# Side-chain replacements in a minibinder against a Sphingobacterium outer membrane protein

The target is an outer membrane protein beta-barrel domain-containing protein from Sphingobacterium. Its site combines a largely hydrophobic N-terminal helix, a neighbouring strand and loop, and an acidic loop.

Target sequence: MTATNKIIVGMVFLLISLQSHAQRALEKRNGTFNLNYQFNFTDDSETKNNASSGQSIVVNRSFTIDRLLSLAPAVNYTFLQDYKRAHNFSLGADALLYPLHLISILKEEDYDPVKDKYFMSLGYYKTLNNGGINSIFNMNFYVFTFAIGNQLKISPTIGASFYKQKERDIEDLNFYNIGLNFRF

Starting binder, 93 residues: SDDDDEAEERLKRAAAPLVAALTKALKDPGLSPKDRKSARYYRRIARGIEKGDELYPFYGLAMVFKAEKWMASDNPVLRAAGVAMADVVEAAL

Here is the predicted structure of the unmutated complex.
């Protein structure tokens, strides 16, 4: 059996299985709402020459399509300090991933669900208004999760944000970010 | 729904032969330590499926790759376990 055949069979299984779980998640109507606040900062001189810092609010609703993966349609508002056309309203999605659980599968070891307090997200958003940013790629790590009652979970976040500008032949803007995630 | 119940029962039916095949493999004194660890791991998963656990997509993906490796094995006990594992993955679709 060739390595290519194994990959094809695995990918076909994964696509079919993810589609089925996504359909069930939508039918349940119980996705989780997230409110994310991020402060974006940089020590890169090229980025600072264009925008000294930024603030982002990302609102999404995440739907679990695998134990390790959720998909979340999202709205992103980003203000960029000292930037021309500083207000950027964007639409996109986040993928929420549980890398510690994936590692346990790869190591063939039992997974302790307490470790779900650590996870990550990858987000991509396309600007809809006349802001200066064309698209945003977000990467966040949720470094701890604590619950307040039964209805609210809070996680500090750290990560990176990459902004493609609308103007041609201009470098991307690159930020580190820190923030807070609120889940309802 | 009736479709969800049938899918669950199909998966449960496929899990029992896998538990049996992995139990037999774990009795093979020639099984490498790595394959012994894998067999214990997937037997726990299969036993969970018998009790009603879902087979989540990334777990199923891991099983596809393991089944392909075991079906190519020189050890007939691992080949049998690989076939049973592939049957579970197929039943989950």
């Amino acid at each position: 059996m060739t390595a290519t055949n194994k990959i094809i069979v695995g990918m076909v299984f994964l696509l079919i299985s993810l589609q089925s779980h996504a359909q069930r998640a939508l039918e349940k109507r119980n996705g989780t709402f997230n409110l994310n606040y991020q402060f974006n900062f940089t020590d890169d001189s090229e980025t600072k020459n264009n925008a000294s810092s930024g603030q982002s609010i990302v609102v999404n609703r995440s739907f679990t399509i695998d134990r390790l993966l959720s998909l979340a349609p999202a709205v992103n508002y980003t203000f960029l300090q000292d930037y021309k056309r500083a207000h950027n309203f964007s639409l996109g999605a986040d993928a929420l991933l549980y890398p510690l659980h994936l590692i346990s599968i790869l190591k063939e070891e039992d997974y302790d669900p307490v470790k779900d307090k650590y996870f990550m997200s990858l987000g991509y958003y396309k600007t809809l208004n006349n802001g200066g940013i064309n698209s945003i790629f977000n990467m966040n790590f949720y470094v701890f999760t604590f619950a307040i009652g039964n209805q609210l979970k809070i996680s500090p976040t750290i990560g990176a944000s990459f902004y493609k500008q609308k103007e041609r032949d201009i470098e991307d803007l690159n930020f580190y970010n820190i923030g807070l995630n609120f889940r309802f | 729904s009736d479709d969800d119940d049938e899918a669950e029962e199909r998966l449960k039916r496929a899990a029992a032969p896998l538990v049996a095949a992995l139990t037999k493999a774990l009795k093979d004194p020639g099984l490498s330590p790595k394959d012994r660890k894998s067999a214990r791991y997937y037997r726990r998963i299969a036993r969970g499926i018998e009790k009603g656990d879902e087979l989540y997509p990334f777990y199923g993906l891991a099983m596809v790759f393991k089944a392909e490796k075991w079906m190519a094995s020189d050890n007939p006990v691992l080949r049998a376990a690989g076939v049973a594992m592939a049957d579970v993955v197929e039943a989950a679709l």

Nothing here is measured: all structures and effects on binding are a model's predictions. Each round makes replacements in the running best binder, initially the starting design, and only improvements carry forward.

## Round 1: Lys69His and Leu93Phe

Lys69 in helix 3 has no steady partner, while the terminal Leu93 rests on target Phe13 and Ile16. Would Lys69His with Leu93Phe be considered affinity-maturing?

Result: No, predicted affinity erodes. His69 remains unengaged and Phe93 keeps leucine's partners, so the contacts do not explain the loss.

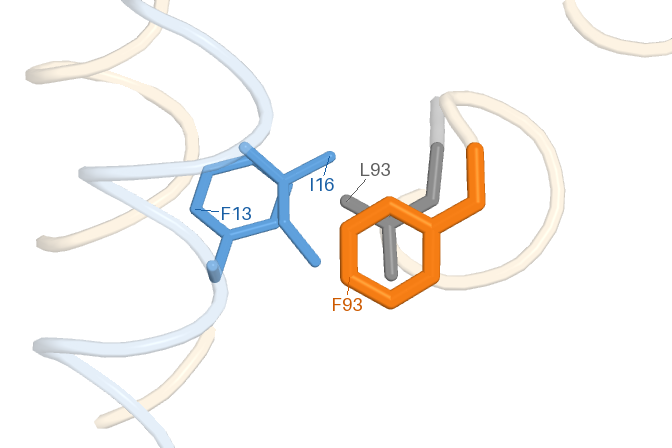
Leu93Phe, with the old side chain gray, the new one orange, and target Phe13 and Ile16 blue. The close-ups each come from a single predicted structure, whose polar contacts are dashed; a bond that most other predictions lack is treated as absent in the text.

## Round 2: Pro57Glu and Ala92Val

Pro57 in helix 3 nestles against target Ser17, Leu18, His21 and Asp66; Ala92 in helix 4 grazes target Phe13. Do Pro57Glu and Ala92Val weaken binding?

Result: Yes, predicted binding falls sharply. The binder cannot be placed reliably. Glutamate may be repelled by target Asp66, though the valine could also contribute.

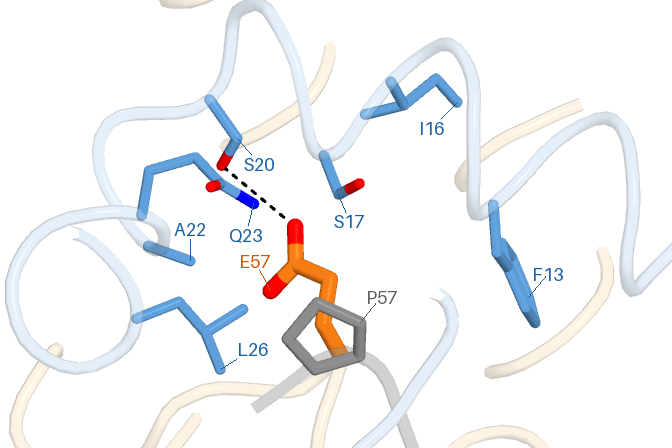
Pro57Glu, with target Phe13, Ile16, Ser17 and Ser20.

## Round 3: Tyr41Arg and Tyr56Ile

Tyr41 in helix 2 lies against target Glu108 and Glu109, and the loop residue Tyr56 against target His21, Asp66 and Arg67. If Tyr41Arg and Tyr56Ile were the only differences from the running best, would binding remain the same?

Result: No, it is predicted to decrease greatly. No dependable complex emerges. Arginine's charge complements the acidic loop, but apparently cannot make up for losing both rings.

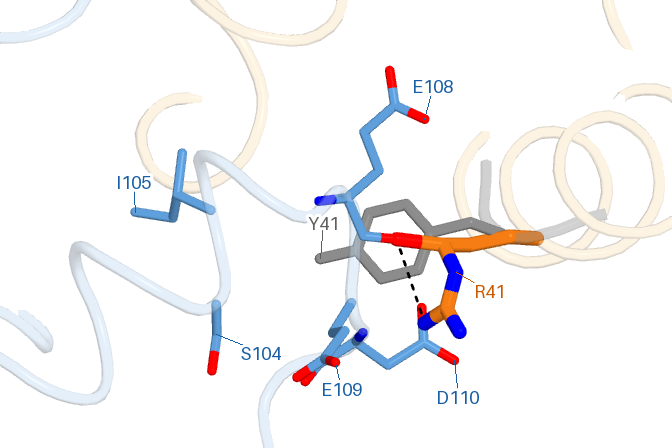
Tyr41Arg, with target Glu108, Glu109 and Asp110.

## Round 4: Val64Asn and Ala92Lys

Val64 in helix 3 presses on target Phe13, which the binder's Ala92 only brushes. True or false: Val64Asn with Ala92Lys would cost the binder some binding.

Result: True, much of the predicted binding is lost. The binder's placement becomes uncertain, plausibly because polar side chains cover a hydrophobic ring poorly.

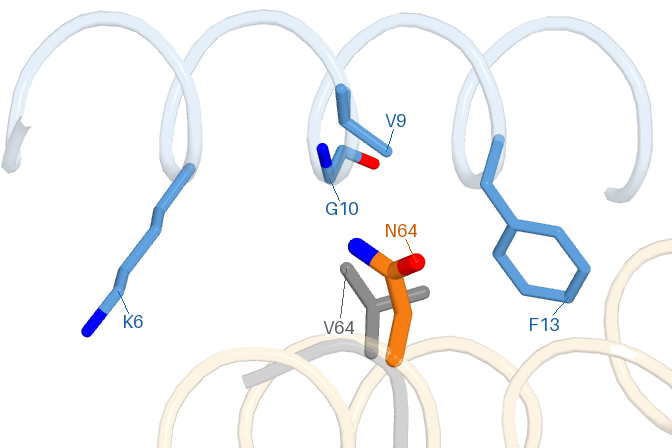
Val64Asn overlaid on the earlier pose, with target Val9, Gly10 and Phe13.

## Round 5: Lys66Val and Lys69Gln

In helix 3, Lys66 forms a salt bridge with target Glu108, while Lys69 has no lasting contact. Do Lys66Val and Lys69Gln cost us anything in binding?

Result: No cost; predicted binding roughly holds, and the running best stays. Val66 skims target Glu108, and Gln69 skims target Lys6. Binder Lys37 now leans on that glutamate, perhaps offsetting the lost bridge.

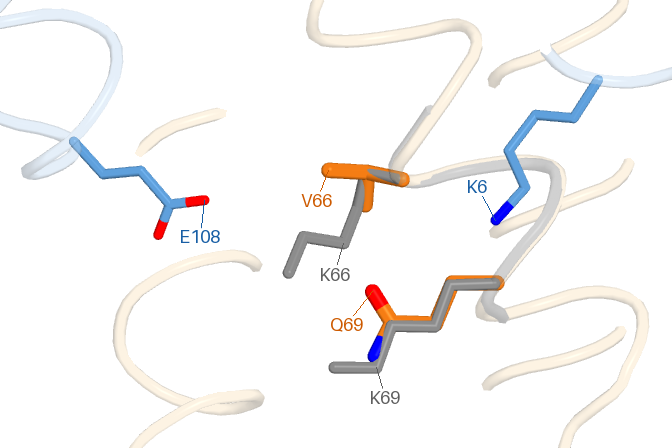
Lys66Val and Lys69Gln, with target Lys6 and Glu108.

## Round 6: Tyr41Lys and Tyr56Asp

Tyr41 meets the target's acidic loop, and Tyr56 covers target His21, Asp66 and Arg67. Would Tyr41Lys with Tyr56Asp count as affinity-maturing?

Result: No, modelled affinity erodes severely. There is no trustworthy pose to inspect, but both replacements remove broad aromatic surfaces that probably help seat the binder.

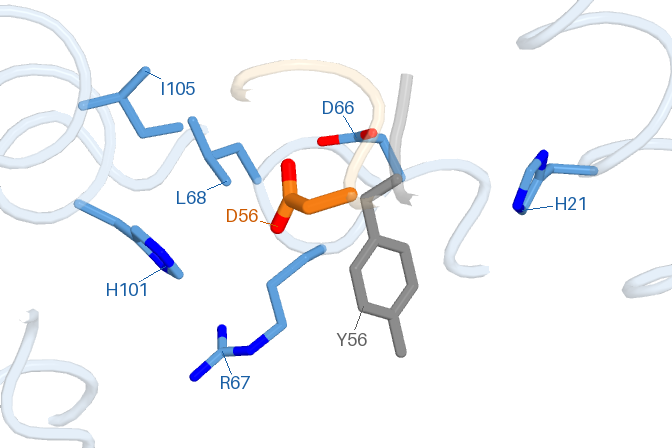
Tyr56Asp overlaid on the earlier pose, with target His21, Asp66 and Arg67.

## Round 7: Phe58Tyr and Glu68Met

Phe58 in helix 3 sits among target Leu14, Leu68, Leu69 and Asp66, its backbone hydrogen-bonded to that aspartate. Further along, Glu68 touches target Met1 and Lys6. Do Phe58Tyr and Glu68Met weaken binding?

Result: Yes, greatly, in the prediction. No convincing arrangement is found. Burying a hydroxyl among leucines may be costly, although the methionine's effect cannot be separated.

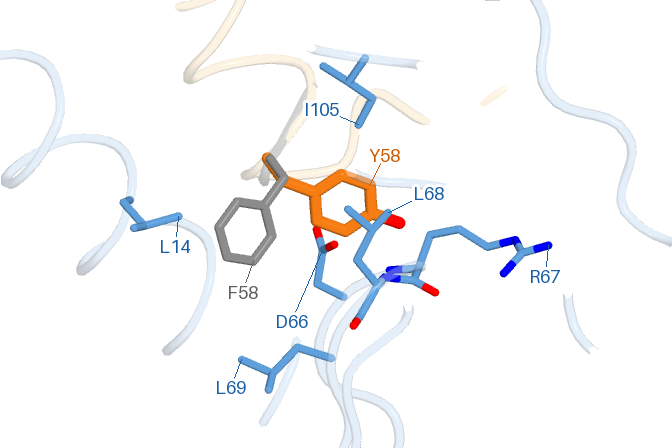
Phe58Tyr overlaid on the earlier pose, with target Leu14, Asp66, Leu68 and Leu69.

## Round 8: Tyr41Gly and Tyr56Ile

Tyr41 rests on target Glu108 and Glu109, and Tyr56 on the patch around target Asp66. If only Tyr41Gly and Tyr56Ile distinguished a design from the running best, would binding remain the same?

Result: No, computed binding drops steeply. The pose is unresolved. Glycine removes the side chain and may loosen helix 2, while isoleucine probably mimics a flat ring poorly.

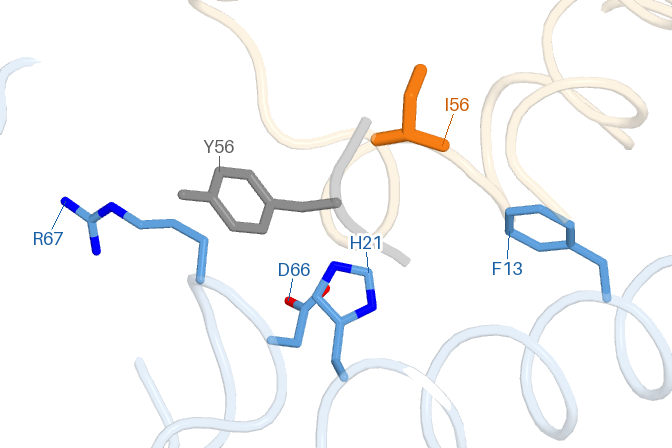
Tyr56Ile overlaid on the earlier pose, with target His21, Asp66 and Arg67.

## Round 9: Ser38Lys and Tyr59Ile

Ser38 in helix 2 hydrogen-bonds to target Glu108; Tyr59 in helix 3 contacts target Ile105. True or false: Ser38Lys with Tyr59Ile would sacrifice some binding.

Result: True, and the predicted loss is large. Lys38 forms a salt bridge with target Glu108, binder Tyr42 hydrogen-bonds to it, and Ile59 still meets target Ile105. However, binder Lys37 loses its hydrogen bond to the backbone of target Lys107. The longer side chain at 38 may disturb the fit despite its attractive charge.

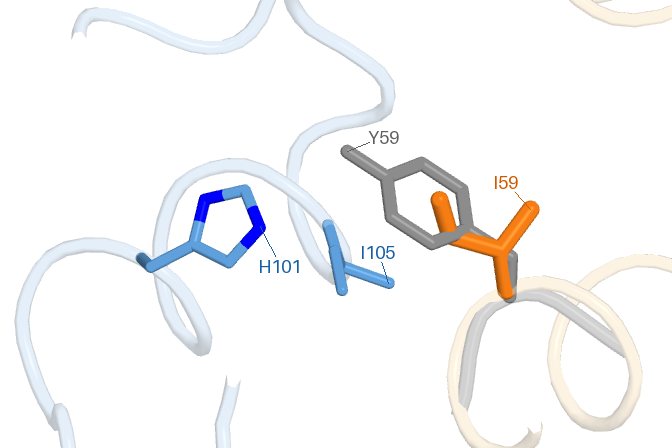
Tyr59Ile, with target His101 and Ile105.

## Round 10: Phe58His and Leu93Gly

Phe58 occupies the target's leucine cluster, and Leu93 covers target Phe13 and Ile16. Do Phe58His and Leu93Gly cost us any binding?

Result: Yes, a great deal of modelled binding is lost. The binder sits differently: His58 meets target Tyr111 and makes a backbone hydrogen bond with target Arg67, while Gly93 has no steady partner. Reduced hydrophobic packing is a likely cause.

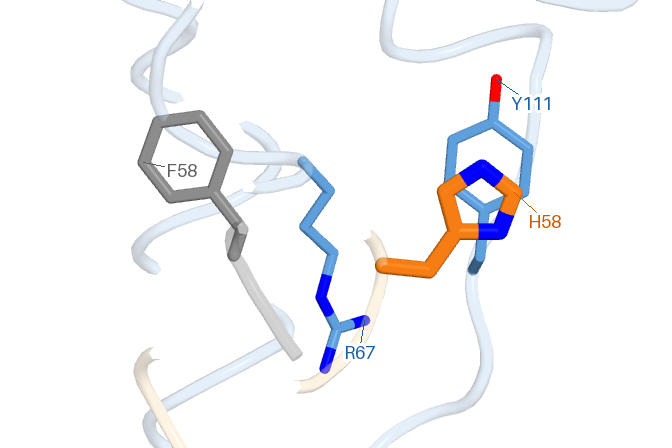
Phe58His, with the earlier binder superimposed and target Arg67 and Tyr111 drawn.

## Round 11: Pro57Arg and Leu93Ile

Pro57 fits between the target's N-terminal helix and Asp66; Leu93 lies on that same helix. Would Pro57Arg with Leu93Ile mature affinity?

Result: No, expected affinity erodes badly. In an altered pose, Arg57 only grazes target Gln23 and Thr64 through Arg67, and Ile93 disengages. Arginine is probably too large for proline's niche, though either replacement could matter.

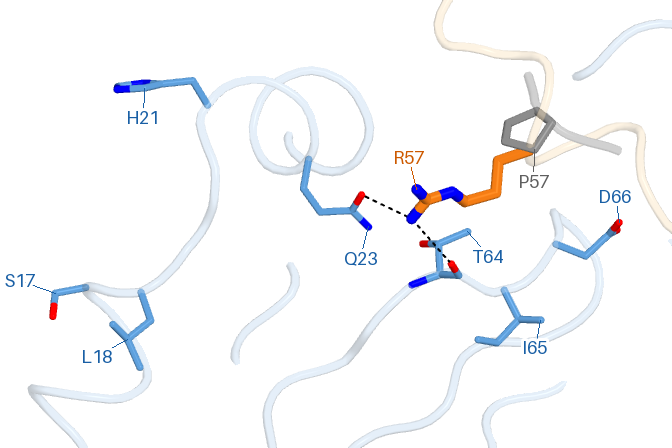
Pro57Arg, with target Gln23, Thr64, Ile65 and Asp66.

## Round 12: Tyr56Ser and Phe58Asn

Tyr56 and Phe58 both touch target Asp66, with Phe58 also reaching the leucine cluster. Do Tyr56Ser and Phe58Asn weaken binding?

Result: Yes, predicted binding is far weaker. The binder finds no reliable seat, suggesting that small polar groups cannot replace this aromatic pair.

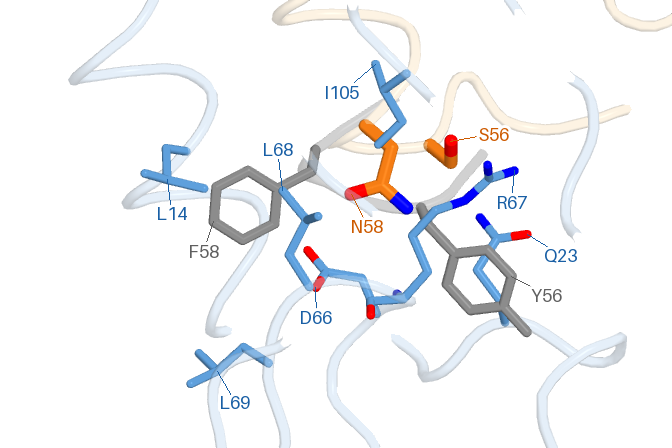
Tyr56Ser and Phe58Asn, with target Leu14, Asp66, Arg67 and Leu68.

## Round 13: Arg44Lys and Tyr56His

Arg44 in helix 2 forms a salt bridge with target Asp110; Tyr56 adjoins target His21, Asp66 and Arg67. With Arg44Lys and Tyr56His as the only differences, would binding remain the same?

Result: No, the model predicts a large decrease. The binding geometry is uncertain. Although charge and a ring are preserved, the original size and shape seem to matter at one or both positions.

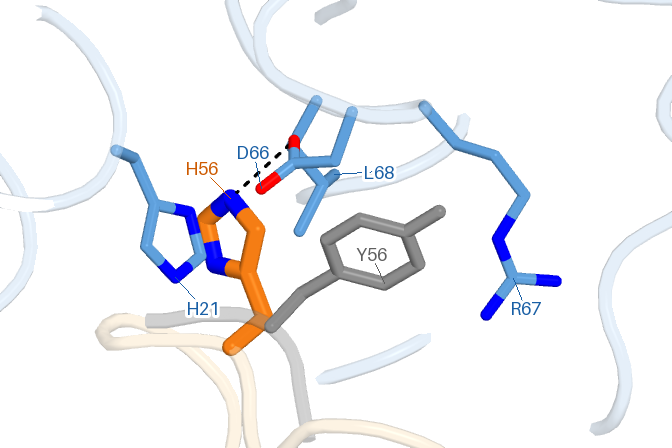
Tyr56His, with target His21, Asp66, Arg67 and Leu68.

## Round 14: Lys37Arg and Tyr59Gln

Lys37 in helix 2 hydrogen-bonds to the backbone of target Lys107 and forms a salt bridge with target Glu109. Tyr59 leans on target Ile105. True or false: Lys37Arg with Tyr59Gln would cost some binding.

Result: False; the design gains predicted binding, and both replacements enter the running best. Arg37 keeps the hydrogen bond without the bridge, and Gln59 only brushes target Ile105. These sparser contacts do not explain the gain.

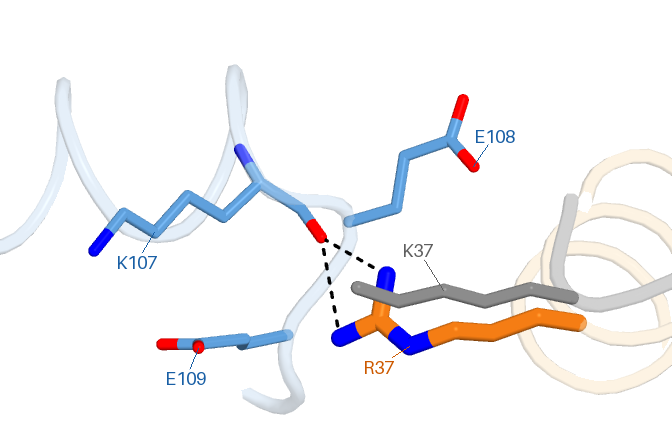
Lys37Arg, with target Lys107, Glu108 and Glu109.

## Round 15: Ala62Ile and Glu68Lys

In helix 3, Ala62 just reaches target Ile105, and Glu68 rests against target Lys6. Do Ala62Ile and Glu68Lys cost us anything?

Result: Yes, computed binding declines. Ile62 engages target Ile105 and Leu106, and Lys68 moves to target Ile7. Binder Asp4 and Tyr42 gain contacts with target Arg24 and Glu108, respectively, but binder Phe58 trades target Leu14 and Asp66 for Leu102. Added bulk may displace that ring, or target Lys6 may repel the new lysine.

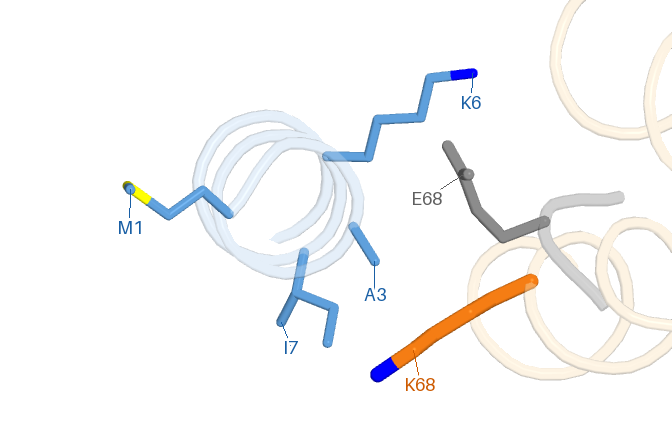
Glu68Lys, with target Met1, Ala3, Lys6 and Ile7.

## Round 16: Arg44Ser and Glu54Met

Arg44 pairs with target Asp110, while the loop residue Glu54 lightly touches target His21 and Lys28. Would Arg44Ser with Glu54Met be an affinity-maturing change?

Result: No, it erodes predicted affinity. Met54 settles against target His21 and Arg24, but Ser44 hardly reaches target Asp110, and binder Tyr42 loses its packing against target Glu108. The lost salt bridge may outweigh the new contacts.

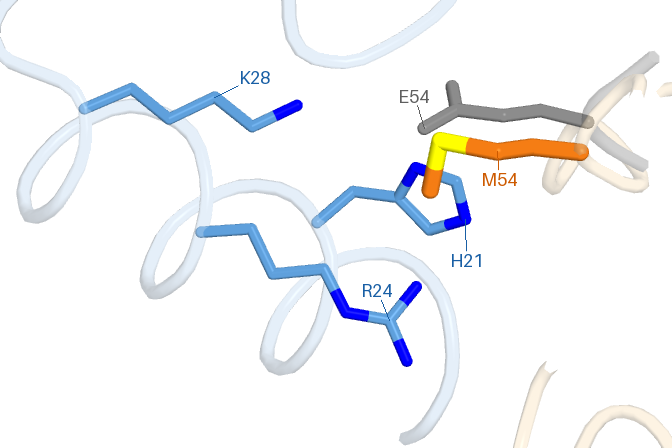
Glu54Met, with target His21, Arg24 and Lys28.

## Round 17: Tyr42Glu and Glu68Gln

Tyr42 in helix 2 lies against target Glu108, and Glu68 against target Lys6. Do Tyr42Glu and Glu68Gln weaken binding?

Result: No, they strengthen predicted binding, and both carry forward. Gln68 stays against target Lys6 and adds a hydrogen bond to its backbone, which an amide can donate and a carboxylate cannot. That may outweigh Glu42 bringing negative charge near target Glu108, though neither replacement is tested alone.

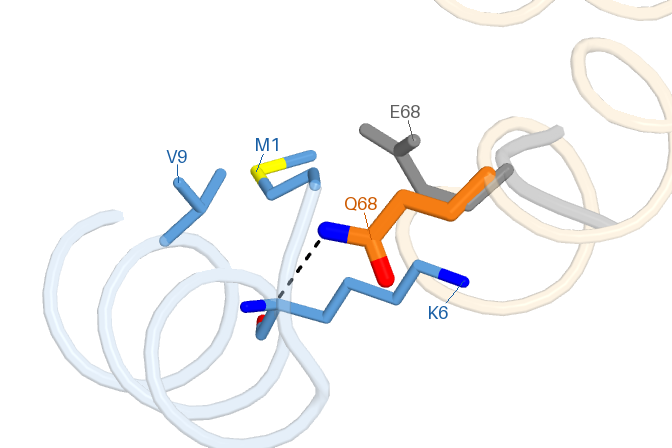
Glu68Gln, with target Met1, Lys6 and Val9.

## The design with Lys37Arg, Tyr42Glu, Tyr59Gln and Glu68Gln

The overall best combines the replacements from rounds 14 and 17. It is predicted to bind better than the start, with a confidently modelled interface.

Final sequence: SDDDDEAEERLKRAAAPLVAALTKALKDPGLSPKDRRSARYERRIARGIEKGDELYPFQGLAMVFKAQKWMASDNPVLRAAGVAMADVVEAAL

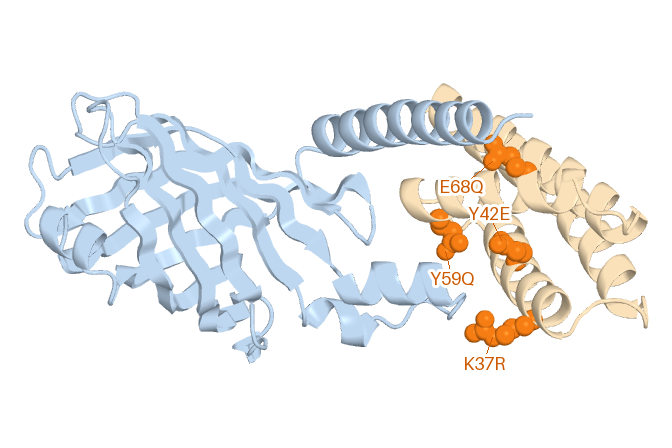
The whole final complex, with the target pale blue, the binder pale orange and the replaced side chains as orange spheres.

## What this target wants from a binder

Because replacements come in pairs, preferences at single positions are inferences. At the centre, the predictions favor aromatic Tyr56, compact Pro57 and nonpolar Phe58 around target Asp66 and the nearby leucines. Hydrophobic binder residues Leu61, Val64, Phe65, Val89 and Leu93 line the target's N-terminal helix, with the neutral amide of Gln68 reaching the backbone of target Lys6.

Facing the acidic loop, the favored binder offers positive Arg37 and Arg44, a small hydrogen-bonding Ser38 and aromatic Tyr41. Its Lys66 salt bridge appears dispensable, as do the original tyrosines at 42 and 59.

The predictions disfavor designs that replace the rings at binder positions 41, 56 or 58, put long charged side chains at 38 or 57, shorten Arg44, or bring polar groups against target Phe13. They favor preserving this fit over adding contacts that disturb it.